Side-chain replacements in a nanobody against a bS18 acetyltransferase

The target was [ribosomal protein bS18]-alanine N-acetyltransferase from Myxococcia: MTHHDLPKVMDIQRVAFTNPWSFDMVQKELTQEWSTVLLVEEDGPGGVEVRGFSIFWLVTDEMHLLNVAIDHAHRRRGLGRLVIEASLEKARAHKCRIATLEVRRSNDAAIALYGSLGFRAVGMRPAYYTDNREDAVVMIKDF

The starting nanobody, numbered sequentially along its chain, was: QVQLQESGGGLVQAGGSLRLSCAASGNISSIRAMGWYRQAPGKEREFVAAISNEGFTVYADSVKGRFTISRDNAKNTVYLQMNSLKPEDTAVYYCASMSREYWGQGTQVTVSS

Co-folded model of the target and the binder:
Amino acid sequence: MTHHDLPKVMDIQRVAFTNPWSFDMVQKELTQEWSTVLLVEEDGPGGVEVRGFSIFWLVTDEMHLLNVAIDHAHRRRGLGRLVIEASLEKARAHKCRIATLEVRRSNDAAIALYGSLGFRAVGMRPAYYTDNREDAVVMIKDF
Amino acid sequence: QVQLQESGGGLVQAGGSLRLSCAASGNISSIRAMGWYRQAPGKEREFVAAISNEGFTVYADSVKGRFTISRDNAKNTVYLQMNSLKPEDTAVYYCASMSREYWGQGTQVTVSS
Repeated sequence: MTHHDLPKVMDIQRVAFTNPWSFDMVQKELTQEWSTVLLVEEDGPGGVEVRGFSIFWLVTDEMHLLNVAIDHAHRRRGLGRLVIEASLEKARAHKCRIATLEVRRSNDAAIALYGSLGFRAVGMRPAYYTDNREDAVVMIKDF
Repeated sequence: QVQLQESGGGLVQAGGSLRLSCAASGNISSIRAMGWYRQAPGKEREFVAAISNEGFTVYADSVKGRFTISRDNAKNTVYLQMNSLKPEDTAVYYCASMSREYWGQGTQVTVSS
């Protein structure tokens, strides 16, 4: 991902989340050597379109999956799975031992998706999400 | 059972191009996405690019802008067009389902400087 992709990533952020990351937060990830933003793209008549993304860190032997979003118009077509699978492959190549994430307790679809990819629930963070004080489920995958 | 067969590898000069193909056969209805992976000598196998059955793509940053993954659903074949090749692209290239359940045998790509 480059700076040229930021506007579309921000469009997806604003629609996908009630409390989206700011432009400055996403832009900062592009400058951090441990941070990766992967894009899901589609070729169209007007060129390449961004349809989703993941943001993750690779630090020592751990992957931290921070943010995953898919363009609302393209959800339920396996794009989240595609980008997470690609993100996990980056972690394998980095020789990561584990991957971790937080997900809203109410997000049954995401929890099921992560489970199908080998993540398991290991804990909770009470009132983690500031918009509605929702708990986060903490999930871990062993590579 | 699914069989994946890569072709199109070879020796090429830096700055050159190659096109890899991966033909899928058998009970392929459960495959939702295919990917290309590569393994250089002494390195871990790494993700290169993926494509869904509907044509959505993900690229590793190291190849984005130089490589293009595409598919022909009528032929059950996935392609990797590799342009502006560099010596660090030298590896055995594998196609695989993104579930990691099915793998091809690999095709060698060697980029000389």

All structures and effects on binding described here were computed, and none was measured.

Trial 1 made the replacements Y59→D and R100→P in the starting nanobody, and the variant ranked worse. In CDR2, Y59 had only brushed the target, whereas D59 put a negative charge beside target E41. In CDR3, R100 had formed a salt bridge with target E89 and lain against R92, but proline made no steady contact. Either change could have accounted for the decline.

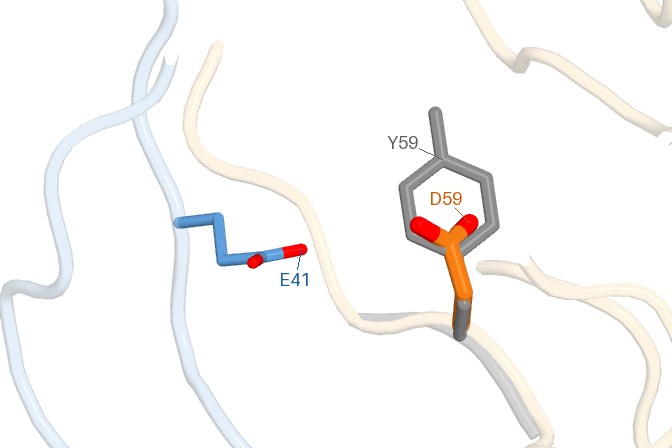
Y59→D near target E41, with the old side chain in gray, the new one in orange and the target in blue. In every panel, a dashed line is a polar contact in that particular model; a bond that most other predictions lack is treated as absent in the text.

Trial 2 tried Y59→Q with S99→K and was also predicted to bind worse than the start. Glutamine grazed the same target residues as tyrosine. Lysine replaced a serine that had scarcely reached target E85 and brought a positive charge near target R81, so repulsion may have contributed.

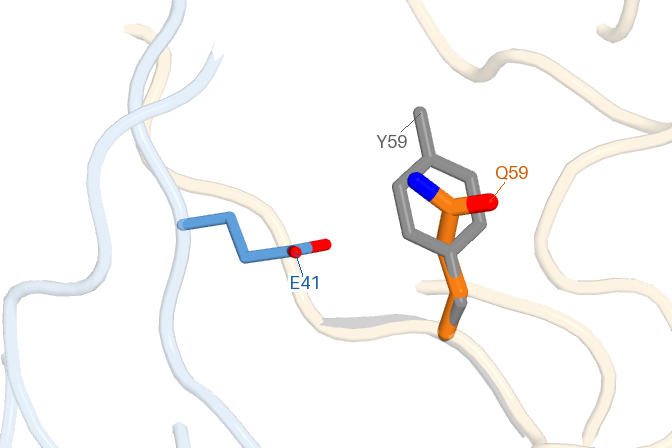
Y59→Q beside target E41.

Trial 3 combined T57→N and V58→Y, which ranked far worse than the start. T57 had hydrogen-bonded to the backbone of target E41, and V58 had nestled among target L38, V40, L82 and A86. The variant could not be placed reliably, although tyrosine was plausibly too large for that hydrophobic patch.

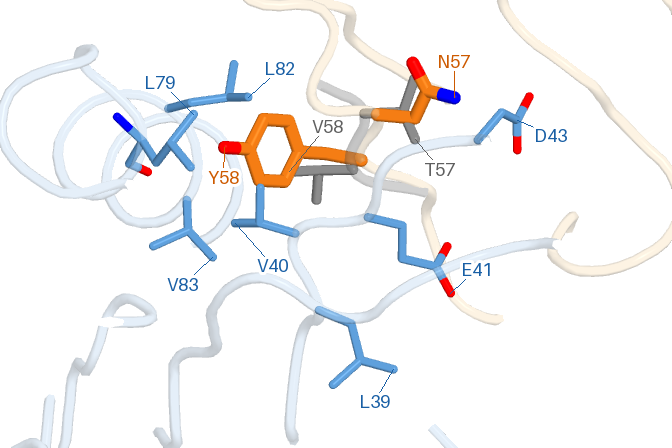
T57→N and V58→Y laid onto the earlier pose, near target V40, E41 and L82.

In trial 4, R32→T and E54→W made the nanobody far less likely to bind, by the model. R32 in CDR1 had rested against target R81 despite their like charges, while E54 in CDR2 had formed a salt bridge with target R77. Tryptophan could not supply that charge pairing, but without a dependable pose the cause remained uncertain.

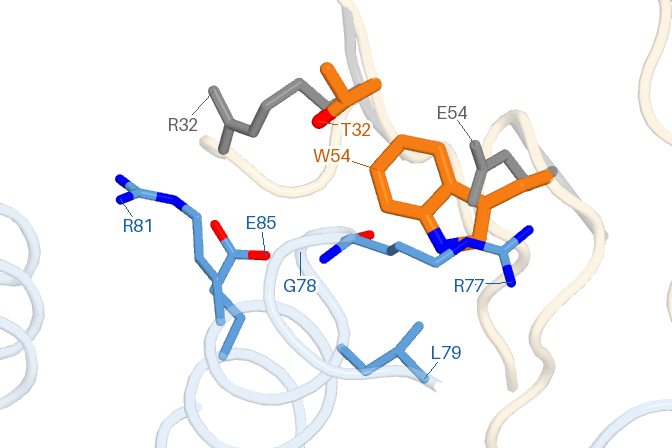
R32→T and E54→W superimposed on the earlier pose, with target R77, R81 and E85.

Trial 5 paired R32→Q with A50→H and ranked far worse than the start. A50 in CDR2 had lightly touched target L82, and a histidine ring may have crowded that spot. No trustworthy arrangement emerged, however, and this effect could not be separated from the loss of the binder's arginine.

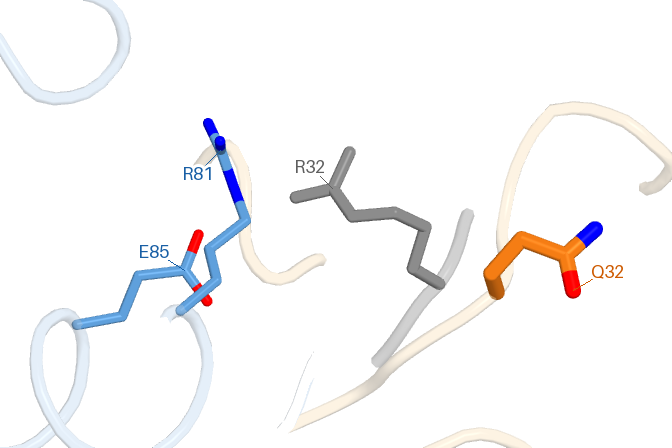
R32→Q laid onto the earlier pose, beside target R81 and E85.

Trial 6 introduced T57→F and R100→N, and the variant was predicted to bind better than the start. F57 kept the hydrogen bond between its backbone and that of target E41, and its ring lay across target E41, E42, D43 and V48. Even charged side chains offer carbon atoms for such packing. N100 made a hydrogen bond to target E89 in place of the salt bridge. The broader packing at 57 seemed the likelier benefit, and both replacements were carried forward in the best design so far.

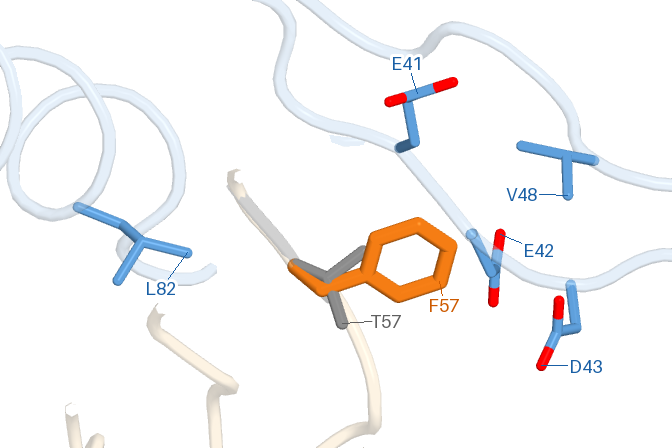
T57→F among target E41, E42, D43 and V48.

Trial 7 applied Y59→F and N100→R to that design and ranked better still. The restored arginine regained its salt bridge with target E89 and its packing against E89 and R92, despite the latter's positive charge. F59 only skimmed target L38. The contacts pointed to the arginine, though neither replacement was tested alone. This became the best design so far, carrying F57, F59 and R100.

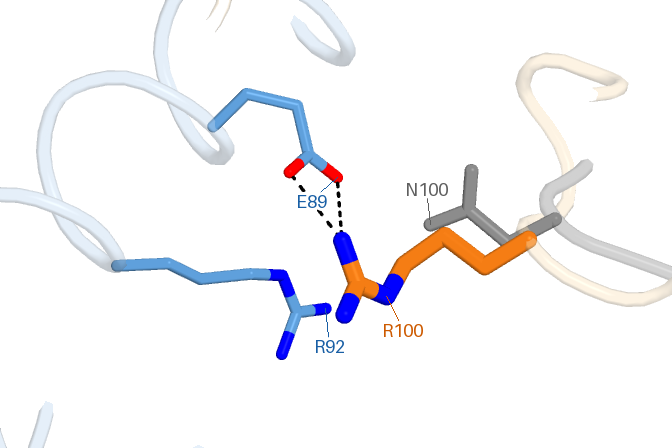
N100→R beside target E89 and R92.

With F57→R and R100→I, trial 8 ranked far worse than the best design so far. R57 retained the backbone bond and gained a salt bridge with target D43, but lost the ring's broad packing. I100 hardly reached target E89, which paired with framework R45 of the binder instead. The new salt bridges apparently did not make up for the lost contacts.

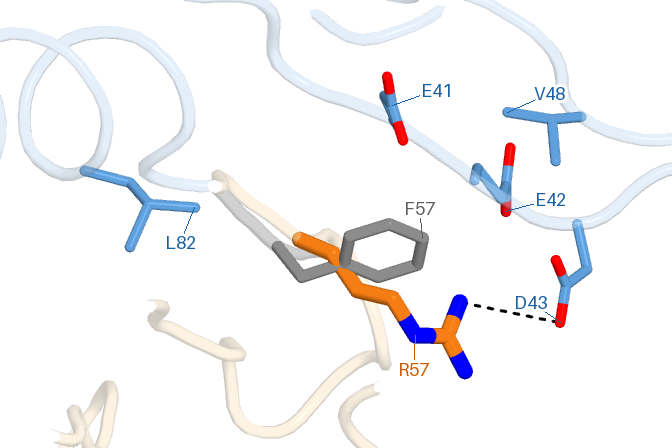
F57→R with target E41, D43 and V48.

Trial 9 tested A50→R and M98→A, and predicted binding was far worse. Where alanine had just reached target L82, R50 pressed against it and formed salt bridges with target E85 and E89. In CDR3, A98 gave up most of methionine's contact with E85. That loss, or the cost of burying a large charged group, may have mattered, but the contacts did not readily explain so large a decline.

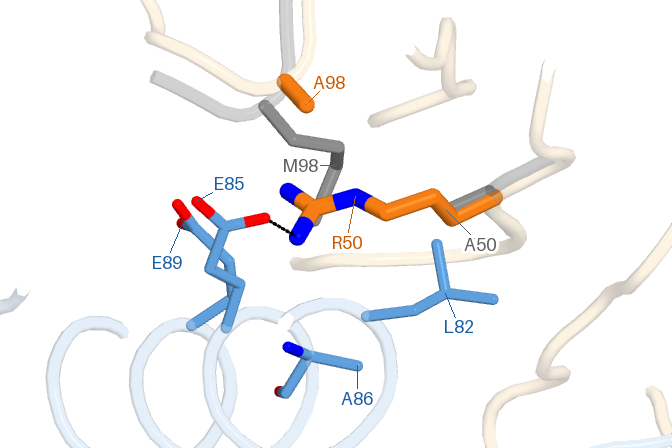
A50→R and M98→A near target L82, E85, A86 and E89.

The replacements in trial 10, E54→Y and F56→R, left the nanobody far less likely to bind, by the model. In CDR2, E54 had paired with target R77, and F56 had sat among target E42, R51, H74, R77 and L79. The variant had no reliable pose. Removing an acid and adding a base beside two target arginines was probably unfavorable, as was losing the ring at 56.

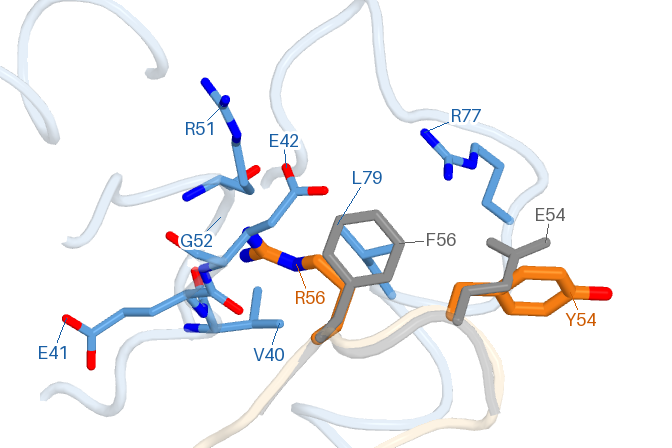
E54→Y and F56→R overlaid on the earlier pose, with target E42, R51, R77 and L79.

Trial 11 made F56→I and R100→H, and it too ranked far worse. Isoleucine touched target E42, L79 and L82 but no longer reached R51, H74 or R77, whose flat groups can interact well with an aromatic ring. Histidine stayed against target E89 and R92, with a hydrogen bond replacing the salt bridge. Hydrophobic character alone may not have been enough at 56.

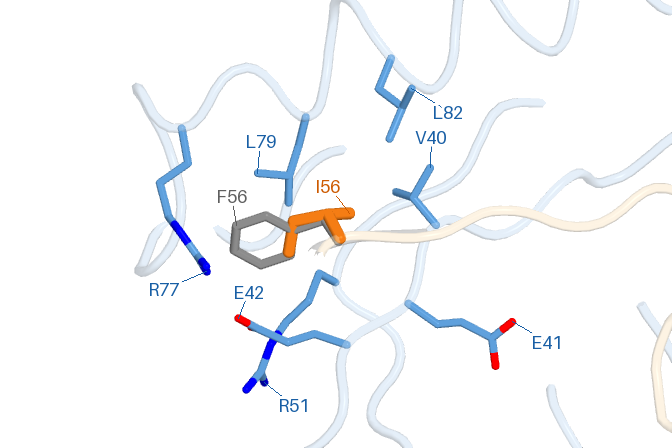
F56→I among target E42, R51, R77, L79 and L82.

Trial 12 joined F56→I to F57→T and was predicted to bind far worse than the best design so far. These replacements removed adjacent rings that together had covered much of the target site, including E42, V48, R51 and R77. That loss was a plausible cause, though the variant's position was too uncertain to assign new contacts.

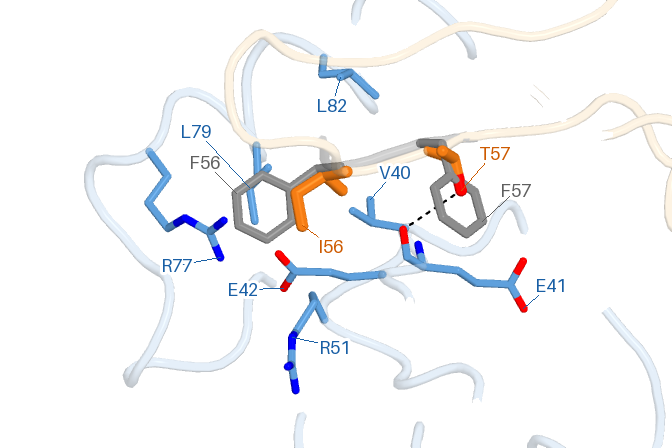
F56→I and F57→T with target E41, E42, R51 and R77.

In trial 13, F56→P and F57→T likewise ranked far worse. Proline kept contact with target E42, R77 and L79 but lost R51 and H74. Threonine hydrogen-bonded to the backbone of target E41 without reproducing the ring's packing. Because the backbone pairing survived, the result suggested that the aromatic side chains themselves mattered.

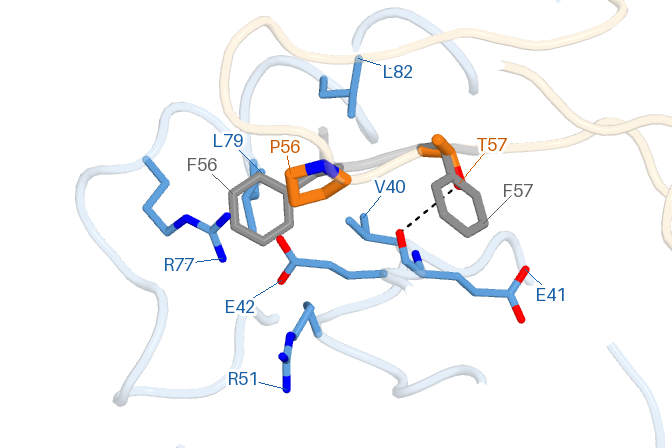
F56→P and F57→T near target E41, E42, R51, R77 and L79.

Trial 14 used F57→L and R100→K, giving a variant predicted to bind far worse. Leucine preserved the backbone bond but packed only against target E41. Lysine preserved the salt bridge with target E89 but lost the packing against E89 and R92. Binder V58 also lost contact with target L38 and A86. Side-chain shape therefore appeared to count even when hydrophobicity and charge were conserved.

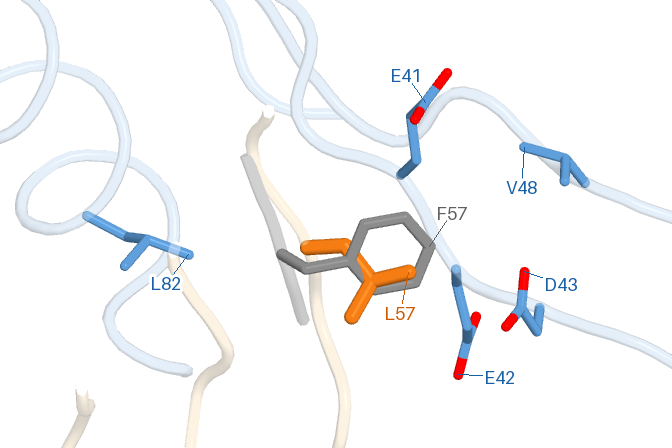
F57→L beside target E41, E42, D43 and V48.

Trial 15 brought in A50→I and R100→E and ranked worse. Isoleucine made fuller contact with target L82 than alanine had. Glutamate, however, set a negative charge beside target E89, where arginine had supplied a positive one. This repulsion was the likelier cost, perhaps softened by a new salt bridge from binder R45 to E89.

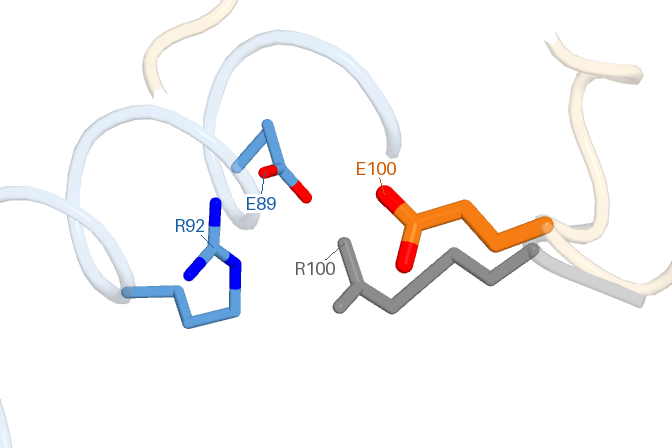
R100→E near target E89 and R92.

After F57→Y and R100→W in trial 16, the nanobody was less likely to bind, by the model. Tyrosine kept most of the ring contacts and added a hydrogen bond to target D43, but lost V48. Tryptophan lay against target E89 and hydrogen-bonded to it, without the salt bridge or the contact with R92. Retaining a ring at 57 may explain why the decline was smaller than in trials 8 and 14.

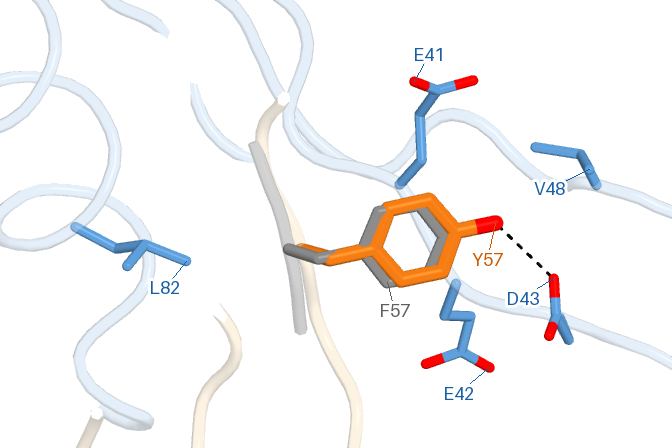
F57→Y among target E41, E42, D43 and V48.

Trial 17, with F57→T and S99→G, ranked worse than the best design so far. Glycine, like serine, only grazed target E85, whereas threonine gave up the packing across target E41, E42, D43 and V48. This supported a preference for phenylalanine at 57, although glycine could also have made CDR3 more flexible.

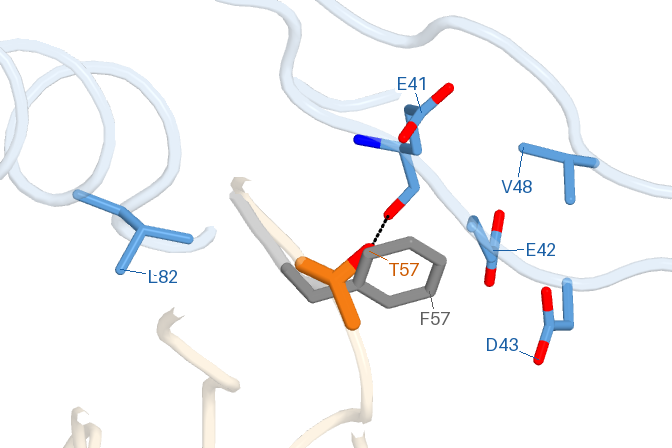
F57→T with target E41, E42, D43 and V48.

Trial 18 coupled F57→T with R100→G and was predicted to bind far worse. T57 again kept the backbone bond without the ring's packing, and G100 had no lasting contact with the target. The steeper decline than in trial 17 suggested that the arginine's contacts with target E89 and R92 were worth more than anything serine supplied at 99.

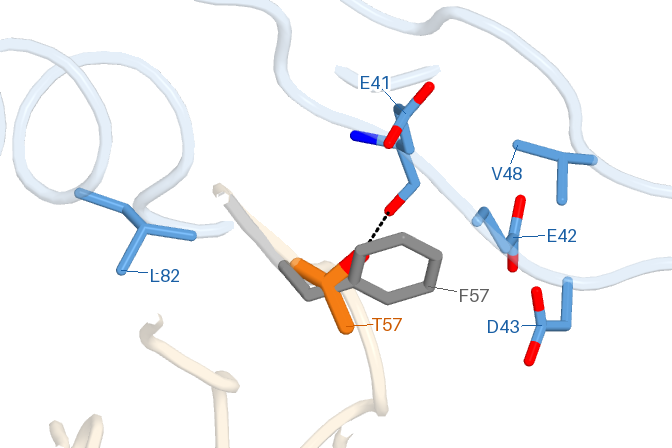
F57→T near target E41, D43, V48 and L82.

The best design overall came from trial 7. It differed from the start only by T57→F and Y59→F, ranked far better, and had a confidently predicted interface. Its sequence was: QVQLQESGGGLVQAGGSLRLSCAASGNISSIRAMGWYRQAPGKEREFVAAISNEGFFVFADSVKGRFTISRDNAKNTVYLQMNSLKPEDTAVYYCASMSREYWGQGTQVTVSS

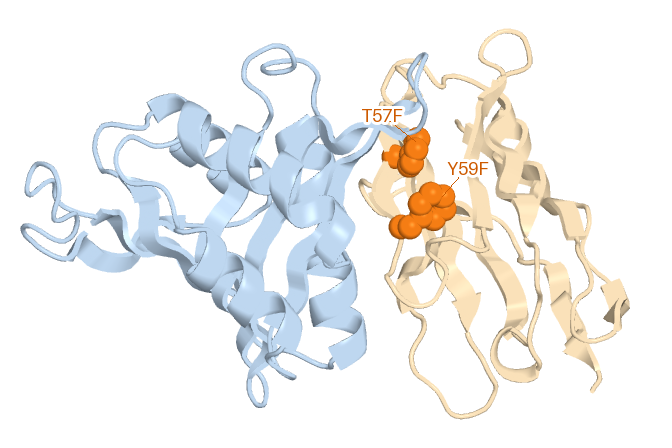
The whole final complex, with the target in pale blue, the binder in pale orange and the side chains that differ from the start as orange spheres.

The predictions favored a binder whose CDR2 carried much of the interface. They preferred phenylalanine at 56, against target E42, R51, H74, R77 and L79, and another at 57, spanning target E41 to D43 and V48 while bonding to the E41 backbone. Beside these, the best design kept an acid at 54 for target R77 and a compact hydrophobic valine at 58 for the patch around target L38 and L82. In CDR3, arginine at 100 offered both charge and packing at target E89, and methionine at 98 rested on target E85. Binder F59 made little contact, and framework residues Y37, E44, F47, D61 and K64 touched the target but were never varied.

The predictions disfavored variants that lost either ring at 56 or 57, enlarged the side chain at 50 or 58, or placed new like charges beside target E41, R81 or E89. Since every trial changed two positions, these preferences remained inferences. Overall, the model favored keeping broad aromatic packing and the existing charge pairs over trading them for new salt bridges.